# Fitting a nanobody to a MIP18 family-like domain

How do you grip a surface that is partly oily and partly polar? That was the problem posed by this site on a MIP18 family-like domain-containing protein from Oligohymenophorea. It offered a loop with a glutamate among prolines, a helix bearing aromatic rings, and a patch rich in glutamine. A binder had to cover the hydrophobic parts while finding partners for any polar groups it took away from water.

The target sequence: MQNIIDDIYYIIYNIRDPEIPQTLGQLDVIQKEFINIEGSRITIYWKPTVKHCSFALQIALSIRVKLSQELLNYKSYKIHIIVKDNLHNQKSQIDKQVNDKERYLAAMENEYLMNFINQLIN

The starting nanobody: QVQLQESGGGLVQPGGSLRLSCAASGFTFSDYQMSWVRQAPGEGREWVSSISGNGNLSIYADSVKGRFTIARDNVKNTLYLLMDSLKSDDTAVYYCARFDGMAEIDSWGQGTQVTVSS

A model of the two together, with the target as the first chain:
Amino acid sequence: MQNIIDDIYYIIYNIRDPEIPQTLGQLDVIQKEFINIEGSRITIYWKPTVKHCSFALQIALSIRVKLSQELLNYKSYKIHIIVKDNLHNQKSQIDKQVNDKERYLAAMENEYLMNFINQLIN
Amino acid sequence: QVQLQESGGGLVQPGGSLRLSCAASGFTFSDYQMSWVRQAPGEGREWVSSISGNGNLSIYADSVKGRFTIARDNVKNTLYLLMDSLKSDDTAVYYCARFDGMAEIDSWGQGTQVTVSS
């Protein structure tokens, strides 16, 4: 659905990069072409800038948090946030943490992570 | 071999100031988010502050916000914590820590003691 892809893209476009004073959209960390929809399943790929990026989990979680706040009917979708290709050395761990509901809800109880995420999304 | 060495701790009165340093070696310092974590006697470890690799983003625990400043010098490979308006609750061993991409600490220093006593 092109309307939902646009909605997702513009919601996550404005998430700030933790290093560069630009947004994830301005840096091509996320792109419309990285958003795939199959029924109610939405897959969002994103590109870390370096293989050992020490902010990868925070970026992935910030995408989920911002969508949970701003995407209409968020709860009706199953959203997967995936490191594109093998562009991070901890890809499998990051993908598991951000996509498993118990894991990402537990991460949202972490003061460090939520303080960080709130800096990126606001 | 990653090495982190903290220094600058000491005894200080409430309201006082200290500057902690952490000398880093064995890795490309500017590539990594760095953090200060503290541990009071009989307590678990508490995250204090973190700074991005290039120094452009700093975040703080609510308990220290407005009183502490994290900084880094990527030429000297040194992490700093500037502590102002110190309280007795700030008494702890302070550790310099390196983060991985899972927001986990993968390297620690030996710590430096800060004691705030009236």
């Amino acid at each position: 659905m092109q309307n939902i892809i646009d909605d997702i893209y513009y919601i996550i476009y404005n998430i700030r990069d933790p290093e560069i004073p630009q947004t994830l959209g301005q840096l091509d960390v996320i792109q419309k072409e990285f958003i795939n929809i199959e029924g109610s399943r939405i897959t969002i790929y994103w590109k870390p800038t370096v293989k050992h990026c020490s902010f990868a989990l925070q970026i992935a979680l910030s995408i989920r948090v911002k969508l949970s706040q701003e995407l209409l009917n968020y709860k009706s979708y199953k959203i997967h946030i995936i490191v594109k290709d093998n562009l991070h050395n901890q890809k499998s761990q990051i993908d598991k943490q951000v996509n498993d509901k118990e894991r990402y809800l537990a991460a949202m109880e972490n003061e460090y992570l939520m303080n960080f995420i709130n800096q990126l999304i606001n | 071999q990653v090495q982190l060495q903290e220094s600058g701790g000491g005894l200080v009165q409430p309201g006082g100031s200290l500057r902690l340093s952490c000398a880093a070696s064995g890795f490309t310092f500017s590539d990594y988010q760095m953090s200060w974590v503290r541990q009071a006697p009989g307590e678990g470890r508490e995250w204090v502050s973190s700074i991005s690799g290039n120094g452009n983003l700093s975040i703080y625990a609510d308990s220290v916000k407005g009183r502490f400043t994290i900084a880094r010098d990527n030429v000297k490979n040194t992490l700093y914590l500037l502590m102002d308006s110190l309280k007795s609750d700030d008494t702890a061993v302070y550790y310099c820590a390196r983060f991985d991409g899972m927001a986990e600490i993968d390297s620690w220093g030996q710590g430096t003691q800060v004691t705030v006593s009236s």

Every structure and every effect on binding described here was predicted by computation, and none was measured. Residues are numbered sequentially along each chain, without an antibody numbering scheme.

At the start, the nanobody's CDR1 met the target loop from His52 to Phe55. CDR2 reached from the target's Glu19 loop to the helix carrying Tyr112 and Phe116, which the framework also touched, and CDR3 extended to target Gln90 and the helix beyond it. Each trial made one mutation in the best nanobody so far, which we will call the parent.

## Trial 1: A103D

We begin in CDR3, where A103D ranked lower than the parent. The binder's Ala103 had only grazed target Leu57, Gln58, Tyr112 and Leu113, and with aspartate there the complex could not be modelled with confidence. A plausible reading is that these largely hydrophobic surroundings offered a carboxylate little in exchange for the water it would lose.

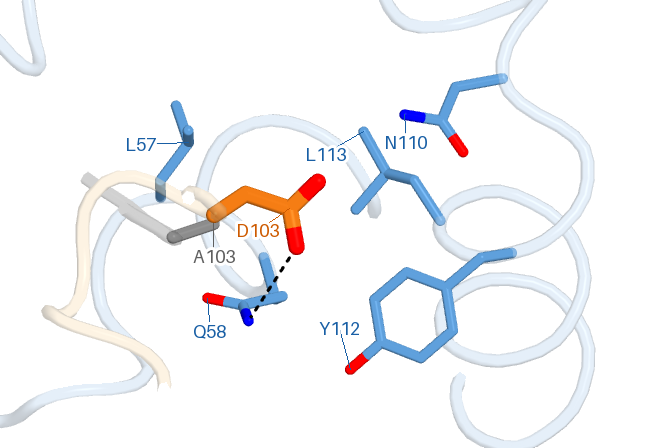
A103D beside target Leu57, Gln58, Tyr112 and Leu113, with the old side chain in gray, the new one in orange and the target's residues in blue. Here and below, any dashes link polar atoms that lie close in one sampled model; the text follows the consensus of the predictions, so the two can differ.

## Trial 2: F99W

Predicted affinity fell with F99W, also in CDR3. The binder's Phe99 had rested against target Tyr112, whereas the tryptophan variant found no reliable placement. The larger, two-ring side chain may have needed more room than was available.

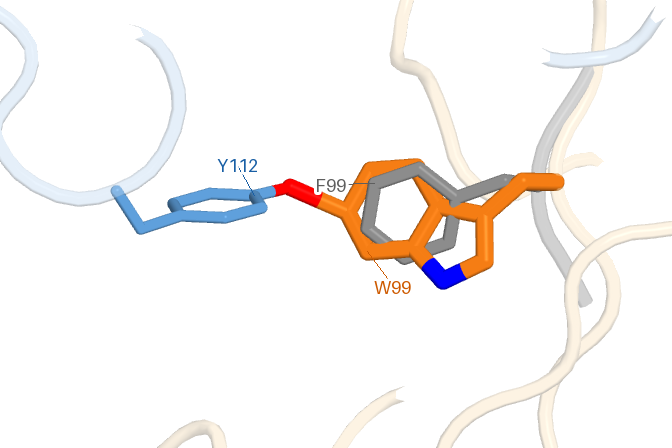
F99W next to target Tyr112.

## Trial 3: Q33A

In CDR1, Q33A left predicted affinity about where it was. The binder's Gln33 had hydrogen-bonded to target Tyr112 and to the backbone of target Ser54. Alanine gave up both bonds, but kept its own backbone bond to that serine and its contact with target Phe55. Meanwhile, the backbone of binder Phe99 gained a bond to the same serine, which may have offset the loss. The parent kept its glutamine.

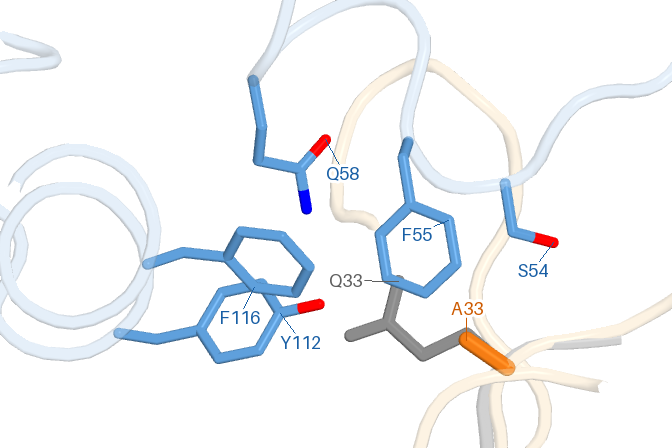
Q33A among target Ser54, Phe55, Tyr112 and Phe116.

## Trial 4: D100G

The CDR3 mutation D100G lowered the ranking. The binder's Asp100 had lain against target Gln90 and hydrogen-bonded to it, and no trustworthy complex emerged with glycine. Removing the side chain would both sacrifice its contacts and loosen the loop, and either could have mattered.

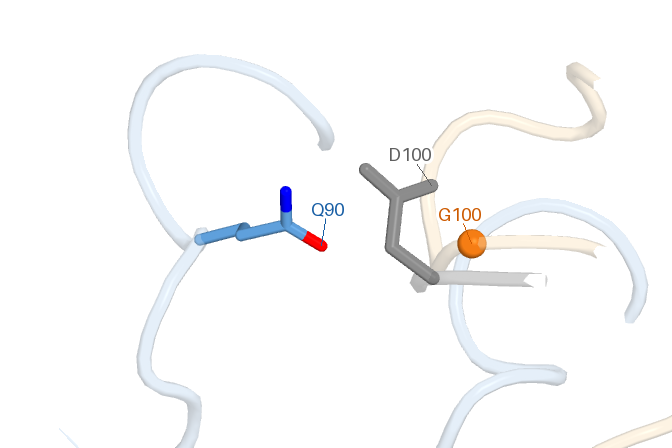
D100G beside target Gln90.

## Trial 5: S50K

With S50K in CDR2, predicted affinity fell. The binder's small Ser50 had just brushed target Tyr112, and the lysine variant could not be placed with any certainty. Light contact does not guarantee spare room, and a long, charged side chain was probably hard to accommodate here.

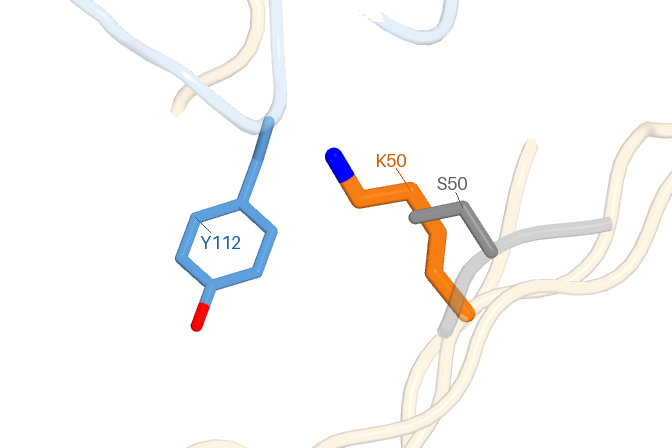
S50K near target Tyr112.

## Trial 6: L57I

L57I, a swap of isomers in CDR2, ranked level with the parent. The binder's leucine had touched target Pro18, Phe116 and Gln119, and isoleucine kept all but Phe116. That particular contact seemed dispensable, and the mutation was not carried forward.

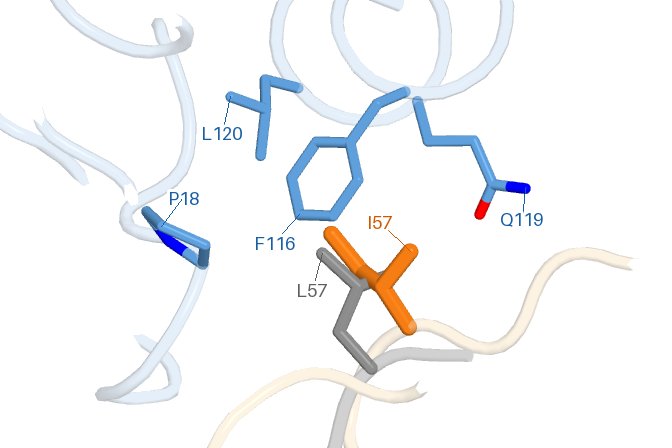
The binder's L57I with target Pro18, Phe116, Gln119 and Leu120.

## Trial 7: S52L

S52L ranked below the parent. The binder's Ser52, in CDR2, had sat against target Phe55, and leucine left the binding arrangement uncertain. You might expect leucine to suit an aromatic neighbor, but where a serine already made contact, the extra bulk may have caused crowding.

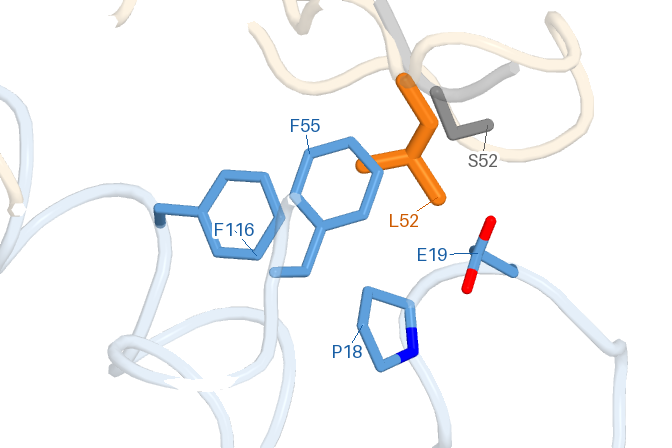
S52L amid target Pro18, Glu19, Phe55 and Phe116.

## Trial 8: G53Y

One residue along, G53Y brought predicted affinity down. The backbone of binder Gly53 had hydrogen-bonded to target Glu19, and tyrosine gave no dependable structure to compare. Glycine permits close approaches and backbone angles that other residues resist, and this turn may have relied on that freedom.

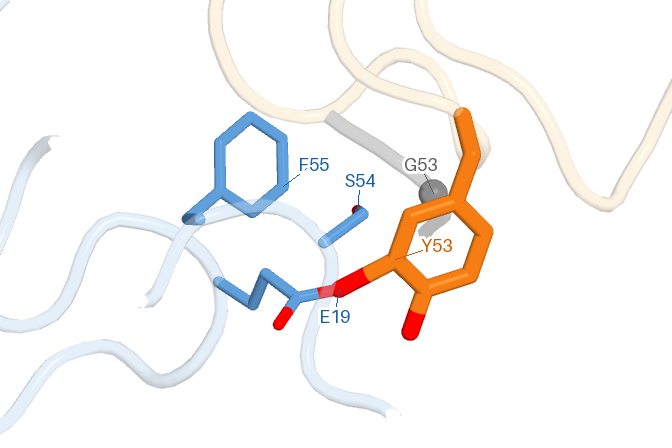
G53Y with the target's Glu19, Ser54 and Phe55.

## Trial 9: N56Y

Predicted affinity rose with N56Y in CDR2. The binder's Asn56 had made a hydrogen bond to the backbone of target Glu19. Tyrosine gave that up and instead lay across Glu19, Ile20 and Pro21. Aromatic rings pair well with proline and aliphatic side chains, so covering this stretch was probably worth more than the lost bond. This variant became the parent.

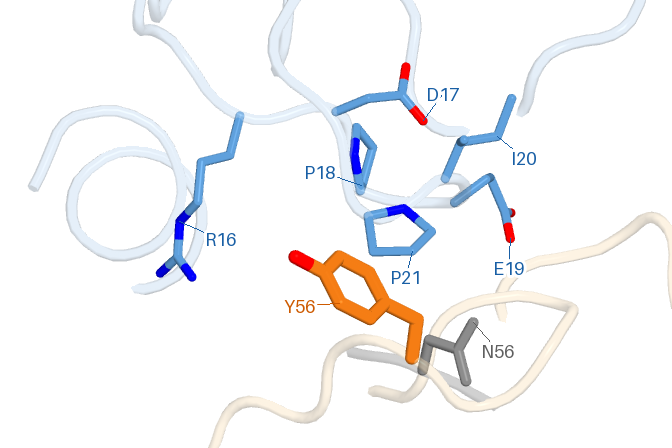
N56Y along the target segment that includes Glu19, Ile20 and Pro21.

## Trial 10: F99Q

Back in CDR3, F99Q made no appreciable difference to the ranking. Like phenylalanine, glutamine leaned on target Tyr112, and it added a hydrogen bond to that residue. Elsewhere, binder Ile59 lost contact with target Gln119. Position 99 apparently did not require an aromatic ring, though the parent retained Phe99.

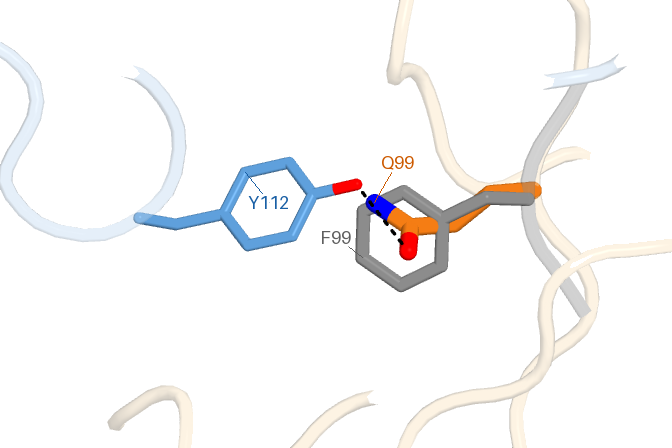
F99Q beside target Tyr112.

## Trial 11: N54S

N54S, in CDR2, ranked far higher than the parent. The binder's Asn54 had already nestled against target Glu19, with hydrogen bonds involving the backbone of each residue. Serine preserved all of this and added a bond to the glutamate side chain, while binder Gln33 gained contact with target Phe116. A short hydroxyl is a good partner for a carboxylate, and that pairing likely contributed to the large gain. N54S joined N56Y in the parent.

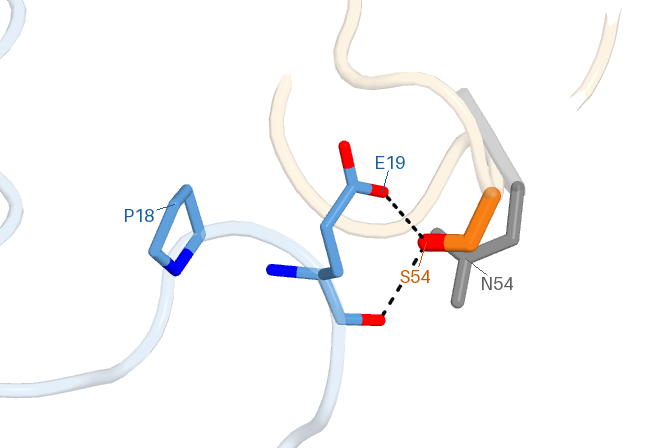
The binder's N54S next to target Pro18 and Glu19.

## Trial 12: F99I

F99I raised predicted affinity. Where the binder's phenylalanine had pressed on target Tyr112, isoleucine only skimmed that ring and target Ser54. Binder Ser50 now settled against Tyr112, while binder Ala103 lost its packing with target Leu113.

Why would less direct contact help? With tryptophan lower and glutamine level, perhaps a compact hydrophobic side chain best let the neighbors seat themselves, although the contacts alone do not settle it. The mutation was carried forward.

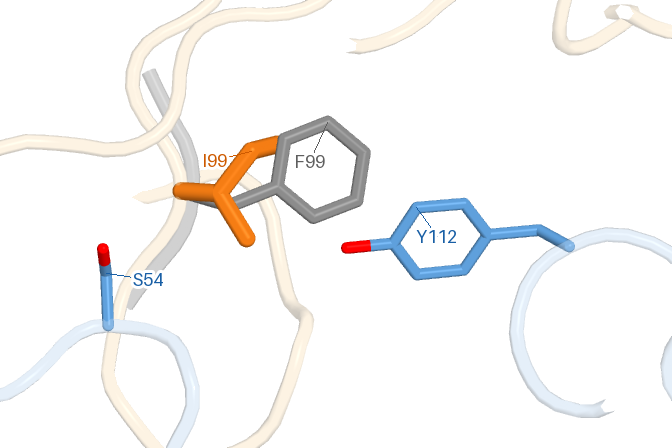
F99I with the target's Ser54 and Tyr112.

## Trial 13: M102Q

Predicted affinity held steady with M102Q in CDR3. The binder's Met102 had stretched along target Gln90, Gln93, Ile94 and Gln97. Glutamine still lay against the first two, lost Ile94, and formed hydrogen bonds to Gln97 and, through its backbone, to Gln90. Polar bonding seemed to replace hydrophobic contact at about equal value, and methionine stayed.

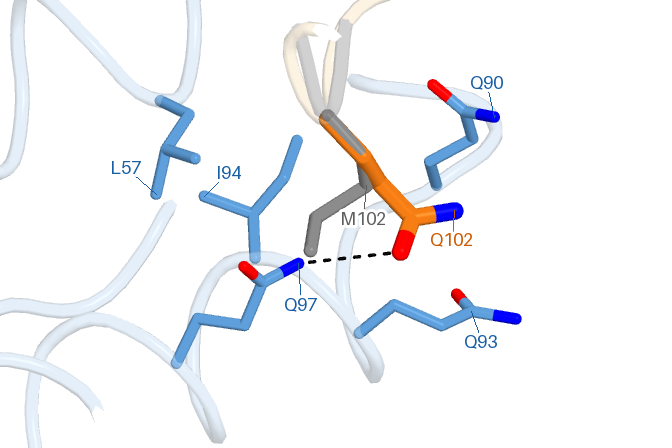
M102Q among target Gln90, Gln93, Ile94 and Gln97.

## Trial 14: G53Y

Tried again on the current parent, G53Y ranked far lower. Tyrosine kept glycine's backbone bond to target Glu19 and added packing against it. Binder Ser52 also gained a bond to Glu19, while binder Gln33 lost its packing on target Tyr112. These contacts do not explain so large a fall. Strain in the CDR2 turn is one possibility that would fit both tests of this mutation.

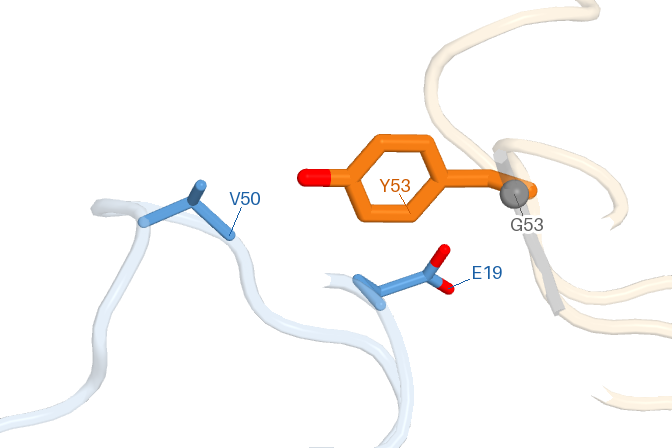
G53Y with target Glu19 and Val50.

## Trial 15: I59N

At the end of CDR2, I59N ranked about the same as the parent. By this stage, binder Ile59 rested on target Tyr112, Asn115 and Phe116. Asparagine let go of Tyr112, kept the other two, and hydrogen-bonded to target Gln119 and the backbone of Asn115. The backbone of binder Ser58 also bonded to Gln119, while binder Gln33 lost contact with Phe116. Gains and losses appeared to cancel, and isoleucine remained.

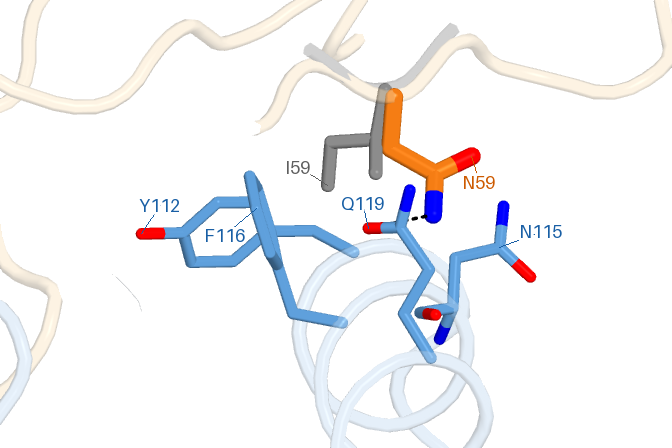
I59N facing target Tyr112, Asn115, Phe116 and Gln119.

## Trial 16: I59L

At the same position, I59L made predicted affinity fall. Leucine kept target Phe116 but traded Tyr112 and Asn115 for Gln119. Binder Gln33 and Ser50 also lost their packing on Tyr112, and binder Trp47 parted from target Glu111, although the backbone of binder Ile99 gained a bond to target Ser54. Leucine's different branching may have unsettled the fit along the helix, without the compensating bonds that asparagine had made there.

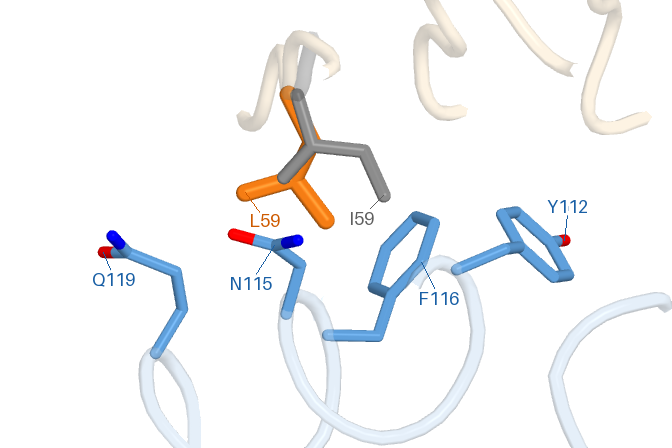
I59L alongside target Tyr112, Asn115, Phe116 and Gln119.

## Trial 17: M102L

M102L left the ranking essentially unchanged. Leucine in CDR3 kept methionine's contacts with target Gln90, Gln93 and Ile94 but no longer reached Gln97, suggesting that the extra reach counted for little. The mutation was not retained.

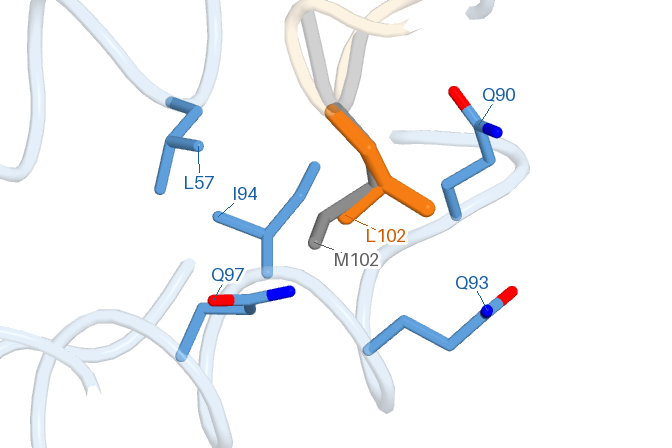
M102L near target Gln90, Gln93, Ile94 and Gln97.

## The design with N54S, N56Y and F99I

The best design in the series came from trial 12. It carried N54S, N56Y and F99I, ranked far higher than the start, and had a confidently predicted interface.

Its sequence: QVQLQESGGGLVQPGGSLRLSCAASGFTFSDYQMSWVRQAPGEGREWVSSISGSGYLSIYADSVKGRFTIARDNVKNTLYLLMDSLKSDDTAVYYCARIDGMAEIDSWGQGTQVTVSS

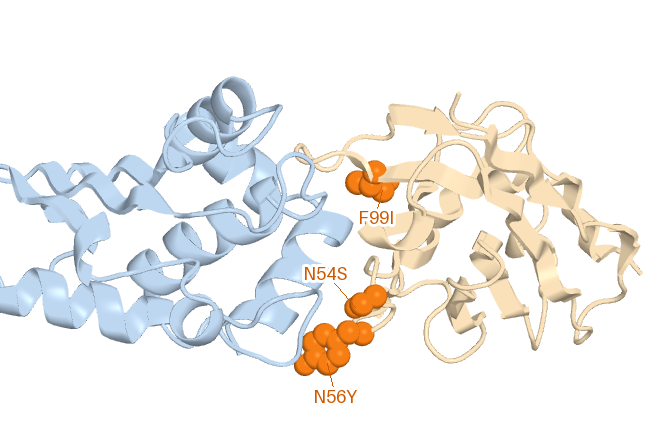
The whole final complex, with the target in pale blue, the binder in pale orange and the side chains changed by N54S, N56Y and F99I as orange spheres.

## What this target wanted from a binder

So what should you take away? At the target's Glu19 loop, the predictions favored a CDR2 with small residues followed by an aromatic ring: Ser52 and Gly53 for a close approach, Ser54 to bond with the glutamate, and Tyr56 to cover target Ile20 and Pro21.

Around target Tyr112 and Phe116, the modelled interface was shared among binder Gln33, Trp47, Ser50, Ile59 and Ala103, and shape seemed to matter more than bulk. Isoleucine was preferred at binder position 99, and either isoleucine or asparagine ranked above leucine at 59. At the glutamine-rich patch, the predictions favored keeping binder Asp100 against target Gln90, beside the backbone bonds of binder Gly101. Binder position 102 accepted methionine, glutamine or leucine, and the starting design tolerated alanine at 33 and isoleucine at 57.

The predictions argued against tyrosine at binder position 53, leucine at 52 or 59, tryptophan at 99, glycine at 100, lysine at 50 and aspartate at 103. On the whole, they favored compact side chains where the two proteins came close, with a hydroxyl for the target's glutamate and a ring for the hydrophobic stretch beside it.